# Design review: a minibinder against a Campbellbacteria Nudix hydrolase domain protein

The starting design is a 71-residue minibinder that sits on its target with two helices and the loop before helix 3. The target is a Nudix hydrolase domain-containing protein from Candidatus Campbellbacteria, and the sequence may be one domain of it. All structures here are computed, and each effect on binding is a model's judgment of the interface, not a measurement.

Target sequence: MEAEVRVKETGRTSYAGFGIILQKNKKHGIDILVVMEDPNKKEGGARWENFFVKFPGGSIDSSDDIEKNSRLSGIKILSEVCGISFERLSDFPFFTAESESEEGKHLANFYLAKLEEGNPRPCKTLKSADMVSEEILRTFLKKNRLLKKHGQALEFLFYCLDQIRSGLDIPEEAKPLENFLKN

Starting binder: MKTLVEKGFDLLEEIFESDDADESIKKFKKFLKENGVDIDITFEIDDETGKYYPDNGEYLKIFKKLDDAEN

Here is the predicted structure of the unmutated complex.
């Protein structure tokens, strides 16, 4: 049996950083910042299947420096969402989604933050930005209305929330979330 | 067992899936009015498919109001 030889990645890795920005809501548990981009008209125009919500953020110039990647992601978030400030809850990613394409490997890092001040407004090309309840996002997740990697991050968030609220074990990445919920 | 948010989403999906959306749009707008959501959402036609889709920035605000109305 011949060993399968994979074409080695060129060593090129691209990175994106997104914020899961939380606010406590005594009635609904937490509110979470989501955004909507204008649909890309290139592939089928402005269609319902092109309307997704996502977490704010995007491409960054990544490095091995965990603190720097967290900071660059925060800057990217604030380039898209106006009218707010937030406190990063950890420099380590809460969730990382990996994908591969012919162009190389891509890592999407999702960081927990606490909304400090303000009301989110879209800037640049975003169509909307808003703090929405868990109930809304659980519905959108059920209806597949998040971009794939963002839906995975949200699934992980809801898993961690459910574990914390049930007094069950949680991953190390979720410790900042537990601390946030306590106060 | 469906929440107002889920019901609202189902009605939006009905509009998108309909070949003739006039009835479905009326139904959705009636649902919003009945639940105190005073937002004038507009729909546009996708030129390629002939189907309707929401076209203003009020999409998330509608769901927030439905969620609040559940209270």
């Amino acid at each position: 049996m011949e060993a399968e030889v994979r074409v080695k990645e060129t060593g090129r890795t691209s990175y994106a950083g997104f914020g899961i920005i939380l606010q406590k809501n005594k009635k609904h548990g937490i509110d979470i910042l989501v955004v909507m981009e204008d649909p890309n008209k290139k592939e089928g125009g402005a269609r319902w299947e092109n309307f997704f919500v996502k977490f704010p953020g995007g491409s960054i110039d990544s490095s091995d420096d965990i603190e720097k990647n967290s900071r660059l992601s925060g800057i990217k978030i604030l380039s898209e969402v106006c009218g707010i400030s937030f406190e990063r809850l950890s420099d380590f990613p809460f969730f990382t989604a990996e994908s591969e394409s012919e162009e190389g490997k891509h890592l999407a890092n999702f960081y927990l933050a606490k909304l400090e001040e303000g009301n989110p407004r879209p800037c640049k090309t975003l169509k909307s930005a808003d703090m929405v309840s868990e109930e809304i996002l659980r519905t959108f997740l059920k209806k597949n209305r998040l971009l794939k990697k963002h839906g995975q991050a949200l699934e992980f968030l809801f898993y961690c929330l459910d574990q914390i609220r049930s007094g069950l074990d949680i991953p190390e990445e979720a410790k900042p979330l537990e601390n946030f919920l306590k106060n | 067992m469906k929440t107002l948010v889920e019901k609202g989403f189902d009605l939006l999906e009905e509009i998108f899936e309909s070949d003739d959306a006039d009835e479905s749009i009326k139904k959705f707008k009636k649902f919003l009015k009945e639940n105190g959501v005073d937002i004038d959402i507009t729909f546009e036609i996708d030129d390629e498919t002939g189907k309707y889709y929401p076209d203003n920035g009020e999409y998330l605000k509608i769901f927030k109001k439905l969620d609040d109305a559940e209270n």

Binder V5, F9, Y59, L60 and F63 cover a largely hydrophobic target surface that includes M36, W48, I136 and F140. Around it, binder E6, D10 and E13 form salt bridges with target K142 and K143, binder D46 and E48 with target R47, and binder K64 with target D130.

Each trial edits the baseline, the best design so far. Below, residues belong to the binder unless marked as the target's.

## Trial 1: F to D at position 9, D to E at 10, Y to W at 59, K to V at 64

Predicted binding is weaker, and the baseline stays. In helix 1, F9 lies against target W48 and F140; D9 gives up both, though it gains a salt bridge to target R145. E10 loses the bridge to target K143. In helix 3, W59 adds contact with target V53, but V64 cannot pair with target D130. Lost hydrophobic cover and lost charge pairs are both plausible causes.

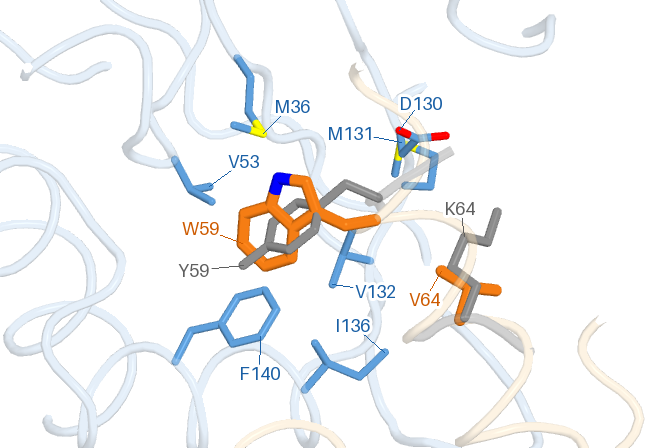
Y to W at position 59 and K to V at 64 near target M36, F140 and D130, with old side chains gray, new ones orange and target residues blue. Only one of the repeated predictions is pictured each time, with dashes for its possible hydrogen bonds; a bond that most other predictions lack is treated as absent in the text.

## Trial 2: D to Y at position 67

This helix 3 edit is favored by the calculation and enters the baseline. D67 hydrogen-bonds to target S133 and touches target I136. Y67 lies against target E135 and I136 and hydrogen-bonds to E135. A neutral ring with a hydroxyl probably suits this spot because it covers nonpolar surface without putting negative charge beside a glutamate.

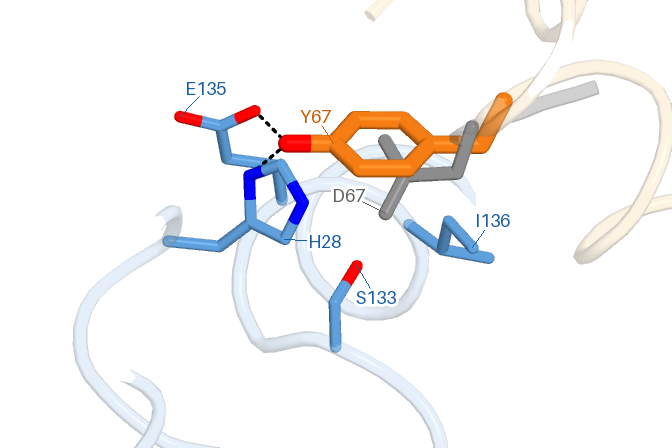
D to Y at position 67, with target S133, E135 and I136.

## Trial 3: E to D at position 44

The loop edit is predicted to be harmful and is dropped. E44 forms a salt bridge with target K127, whereas D44 only grazes target R47. The charge is unchanged, so the shorter reach is the likely problem, and small packing gains elsewhere do not compensate.

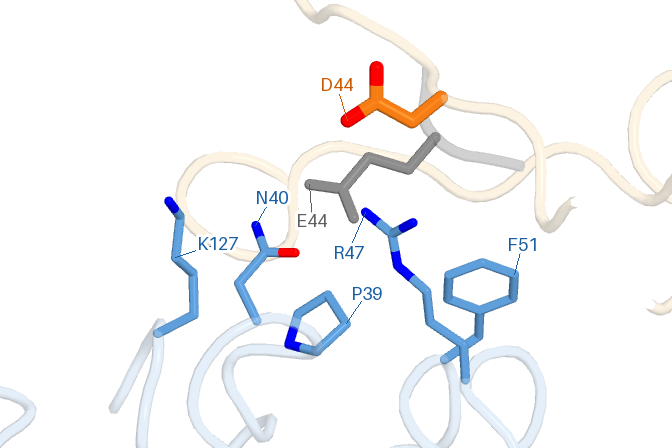
E to D at position 44, with target R47 and K127.

## Trial 4: E to K at position 13, I to L at 45, L to A at 60, N to P at 71

The variant badly underperforms in silico and is set aside. It cannot be placed reliably on the target, so only the old contacts offer clues. L60 in helix 3 rests on target V34, M36 and F140, and alanine would leave a gap there. K13 in helix 1 brings positive charge near target K143. Loop residues I45 and N71 make backbone hydrogen bonds to target R47 and K27. Any of the edits could contribute.

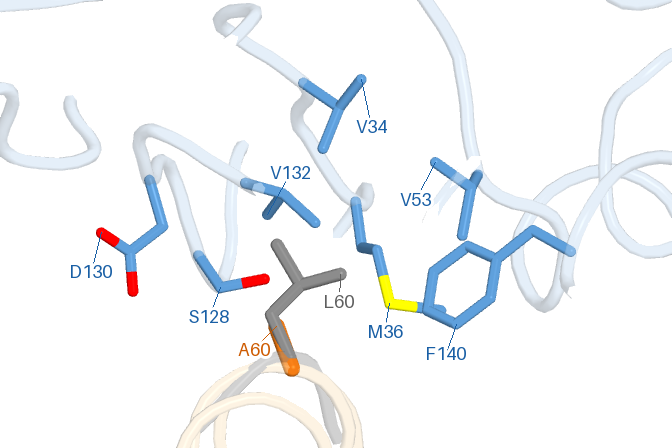
L to A at position 60, laid onto the baseline's pose, with target V34, M36 and F140.

## Trial 5: I to K at position 45, Y to E at 53, N to D at 56, Y to D at 67

Together these edits are predicted to be harmless but bring no gain, so the baseline stands. In the loop, K45 loses the backbone bond to target R47, and E53 trades target F51 for G45. D56 keeps contact with target M36 but loses the hydrogen bonds N56 makes to target E37, N50 and S128. In helix 3, D67 returns to target S133. The pose shifts and T3 picks up target E135, which may offset the losses.

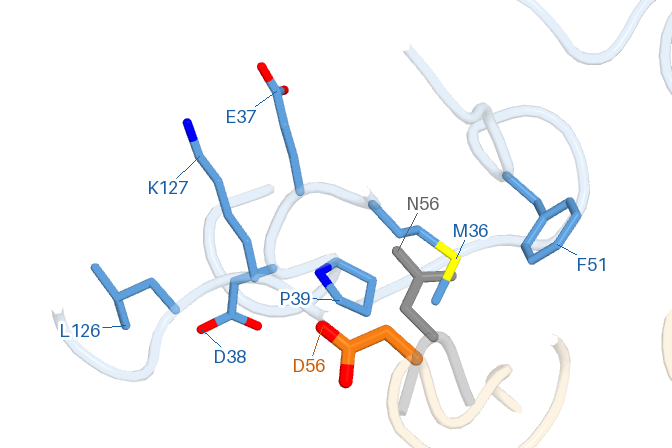
N to D at position 56, with target M36, E37 and P39.

## Trial 6: G to D at position 57

Predicted binding is much weaker, and glycine stays. Both residues only brush target K127 and S128, so direct contacts explain little. Nearby, Y53 leaves target F51 and N56 loses its bond to target E37. Glycine permits backbone angles that other residues resist, and this loop may depend on that freedom.

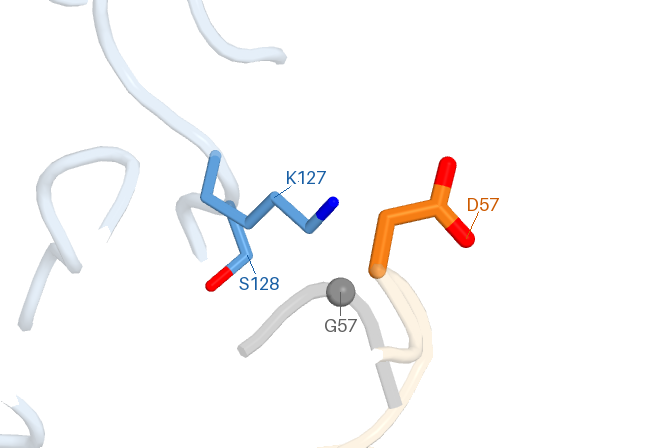
G to D at position 57, with target K127 and S128.

## Trial 7: N to P at position 56, L to I at 66

The pair is superior by the score and becomes the baseline. In the loop, P56 gives up the hydrogen bonds of N56 and nestles against target P39, F51 and K127. Proline may both stiffen the loop and suit these nonpolar surfaces. Position 66, in helix 3, has no lasting target contact with either side chain, but an indirect effect cannot be excluded. T3 and V5 also gain contacts with target E135 and I136, respectively.

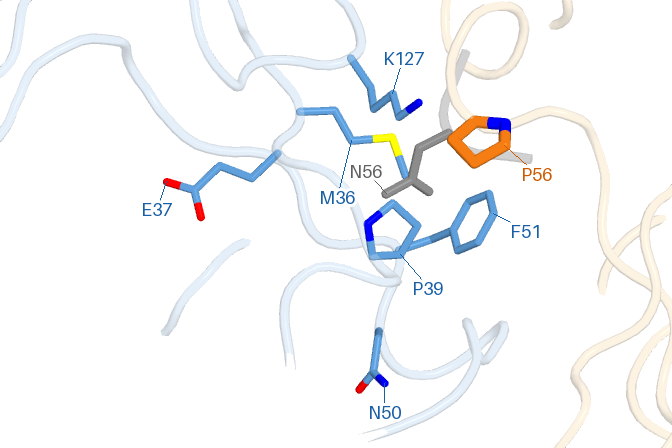
N to P at position 56, with target P39, F51 and K127.

## Trial 8: I to S at position 45

The calculation is essentially indifferent to this loop edit, which is not kept. Neither I45 nor S45 holds a contact with the target, which probably explains why a small polar residue can replace a hydrophobic one.

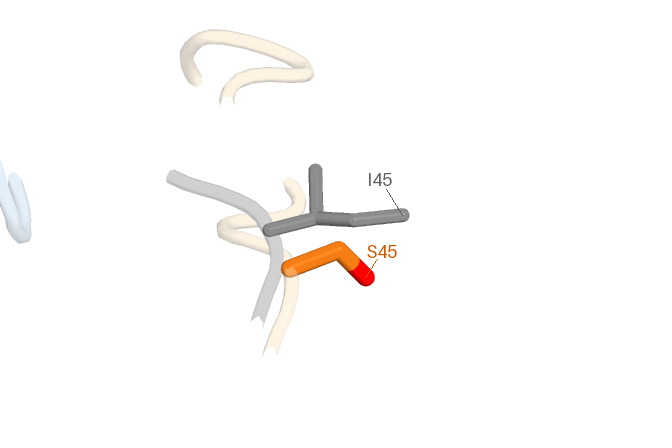
I to S at position 45, with no target residue close enough to be drawn.

## Trial 9: D to P at position 46

This loop edit is disfavored by the calculation, leaving the baseline as it is. D46 lies against target R47 and hydrogen-bonds to its backbone. P46 does neither, and P54 also loses target W48. Proline lacks the polar groups for that bond and may also bend the loop away.

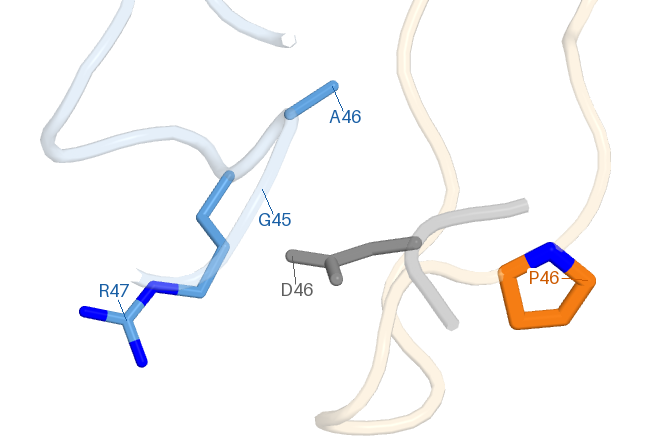
D to P at position 46, with target G45, A46 and R47.

## Trial 10: F to A at position 16, L to M at 60, K to N at 61, E to F at 70

Predicted binding is about the same, and none of the edits is kept. A16 in helix 1 still reaches target W48. In helix 3, M60 loses target V34 but stays on target F140, a reasonable hydrophobic substitute for leucine. N61 gives up a salt bridge to target D130, while F70 removes a negative charge close to target E135. Those last two effects may cancel.

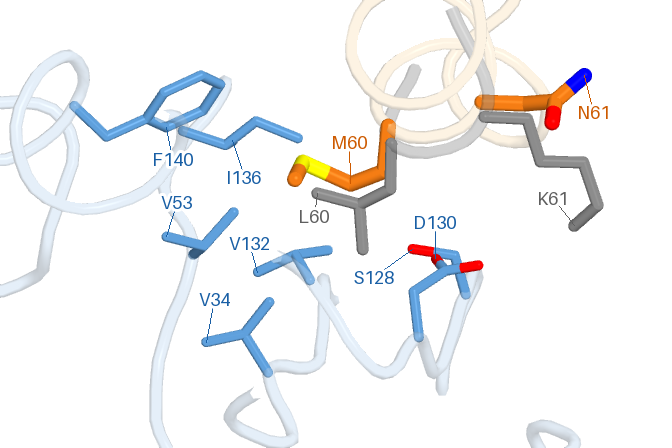
L to M at position 60 and K to N at 61, with target V34, D130 and F140.

## Trial 11: L to G at position 12, D to P at 46, E to G at 48, K to F at 64

This set is far inferior by the score and is discarded. G12 loses contact with target W48 and may destabilize helix 1. In the loop, P46 again lets go of target R47, and G48 loses only glancing contacts. F64 in helix 3 reaches target I136 but forfeits the salt bridge to target D130 and the hydrogen bond to the backbone of target M131. Only the proline is known to be unfavorable alone.

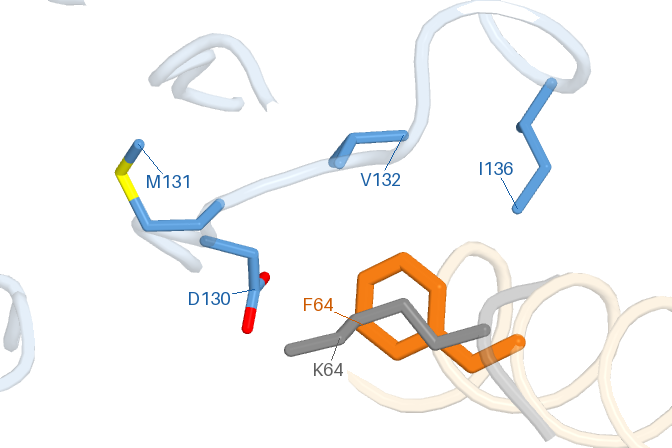
K to F at position 64, with target D130, M131 and I136.

## Trial 12: E to W at position 6, F to Y at 9, D to E at 46, Y to N at 53

The calculation strongly disfavors the combination, and the baseline holds. No trustworthy bound arrangement emerges. In helix 1, tryptophan cannot replace the salt bridges from E6 to target K142 and K143, and Y9 adds a hydroxyl to a ring lying on target F140. The loop edits alter residues that touch target R47, A46 and F51. Losing the charge pairs is a plausible cause, but this trial cannot separate the edits.

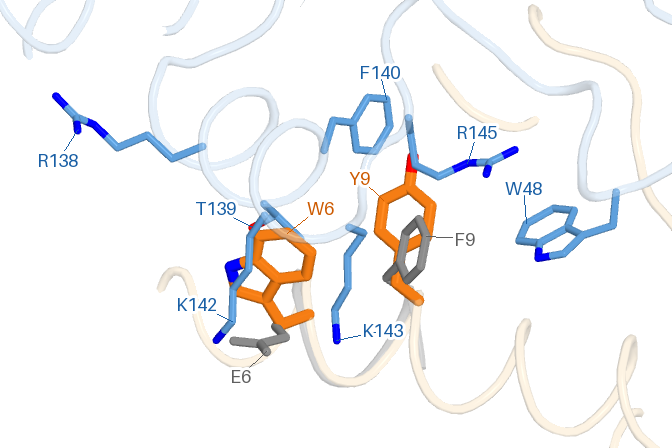
F to Y at position 9 and E to W at 6, laid onto the baseline's pose, with target F140, K142 and K143.

## Trial 13: E to I at position 13, L to E at 60

These edits are predicted to be very harmful and are not adopted. The model finds no convincing placement. E13 in helix 1 has only a marginal contact with target W48, whereas L60 in helix 3 sits against target V34, D130 and F140. Glutamate at 60 is the likelier culprit, since it would put charge on a hydrophobic patch beside another acid.

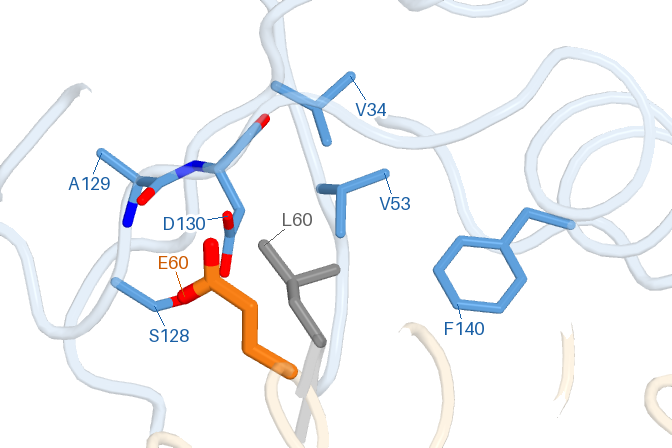
L to E at position 60, laid onto the baseline's pose, with target V34, D130 and F140.

## Trial 14: T to R at position 3, D to W at 10, L to V at 12, G to D at 57

Predicted binding is far weaker, so the baseline is retained. The variant's position on the target is uncertain. The edits replace T3, which hydrogen-bonds to target E135 from the N-terminal loop, and helix 1 residues D10 and L12, which meet target K143 and W48. Aspartate at loop position 57 is already very unfavorable alone, so little can be concluded about the others.

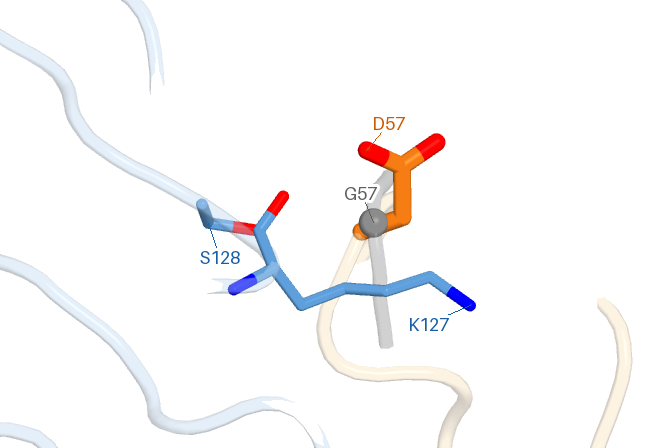
G to D at position 57, with target K127 and S128.

## Trial 15: F to W at position 9, L to F at 12, Y to V at 53, Y to Q at 59

In silico, this variant underperforms by a wide margin and is dropped. W9 and F12 in helix 1 both contact target W48, and V53 keeps its loop contacts with target A46 and F51. The clearest loss is in helix 3, where Y59 meets target M36, W48, F51 and F140 but Q59 keeps only M36. E6 also loses its bridge to target K143. Removing the ring at 59 probably matters, though bulkier helix 1 residues may contribute.

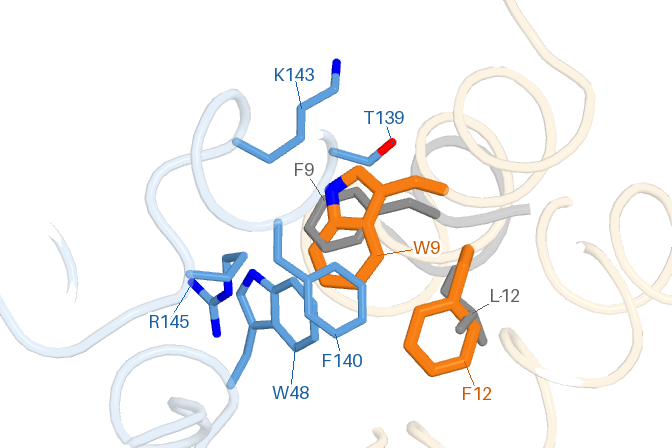
F to W at position 9 and L to F at 12, with target W48, F140 and K143.

## Trial 16: K to R at position 64, N to Y at 71

The pair is predicted to be roughly neutral and is not carried forward. R64 in helix 3 keeps the salt bridge to target D130 but loses target M131 and V132. At the C terminus, Y71 keeps the backbone bond to target K27 and adds a hydrogen bond to target E135. Preserving the positive charge may be why position 64 tolerates this edit.

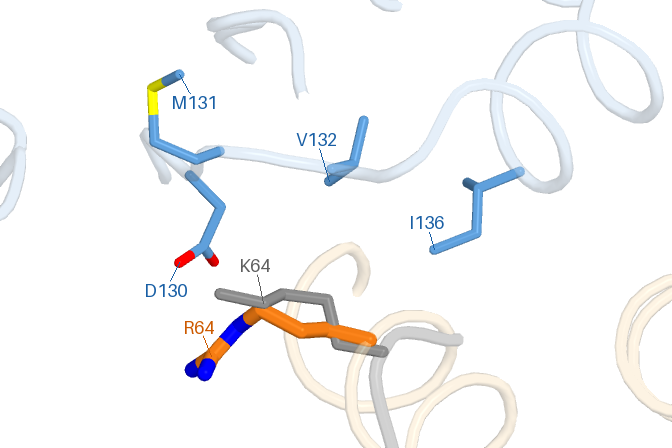
K to R at position 64, with target D130, M131 and V132.

## Trial 17: F to Y at position 9, Y to N at 53, P to Y at 54, Y to F at 59

This variant outperforms the baseline in silico and replaces it. Y9 in helix 1 keeps the contacts of F9, adds target W48 and T139, and hydrogen-bonds to target R145. In the loop, N53 trades target F51 for R47. Where P54 touches target W48 and F51, Y54 spreads across target P39, A46, R47, N50 and F51 and hydrogen-bonds to the backbones of A46 and N50. F59 in helix 3 keeps target W48 and F51 but loses M36 and F140.

Y54 is an attractive explanation, since it combines ring packing with polar bonds, but no edit is isolated. Y9 and N53 also appear in trial 12, so their presence alone does not explain either outcome.

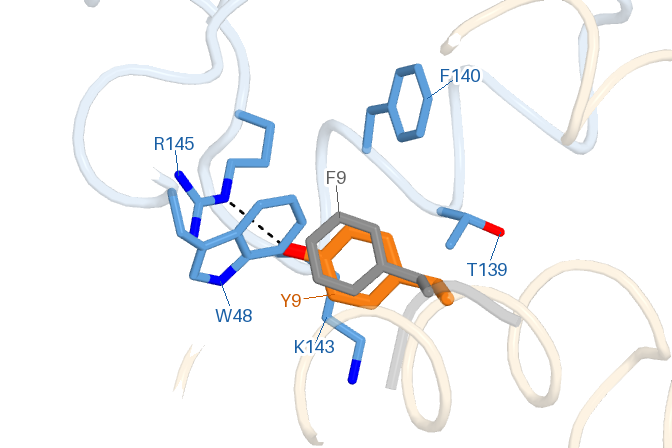
F to Y at position 9, with target W48, F140 and R145.

## The resulting design

The best design carries the edits from trials 2, 7 and 17. Its predicted binding is much stronger than that of the start, and its interface is modelled with confidence.

Final binder: MKTLVEKGYDLLEEIFESDDADESIKKFKKFLKENGVDIDITFEIDDETGKYNYDPGEFLKIFKKIYDAEN

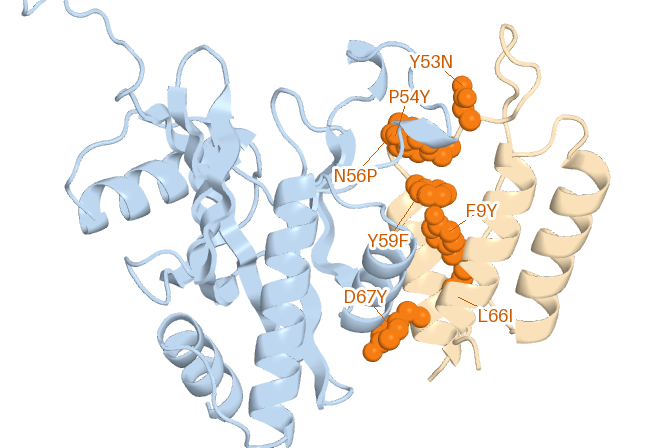
The final complex, with the target pale blue, the binder pale orange and side chains that differ from the start as orange spheres.

## What this target wants from a binder

The predictions favor a hydrophobic center over target W48, F51, I136 and F140. That means F or Y at binder positions 9 and 59, L or M at 60, and probably the untested F63. Variants with a small or charged residue at 60, or with no ring at 9 or 59, fare poorly, although each carries other edits too.

At the rim, they favor complementary charge: acids at 6 and 10 for target K142 and K143, D46 for target R47, and K or R at 64 for target D130. E is preferred to the shorter D at 44. Tyrosine at 67, beside target E135 and I136, is the only gain traced to a single edit.

In the loop, the predictions favor keeping G57 and, on the evidence of combined edits, using Y54 and P56 against target P39 and its neighbors. Position 45 appears tolerant. The clearest things to avoid are aspartate at 57 and proline at 46.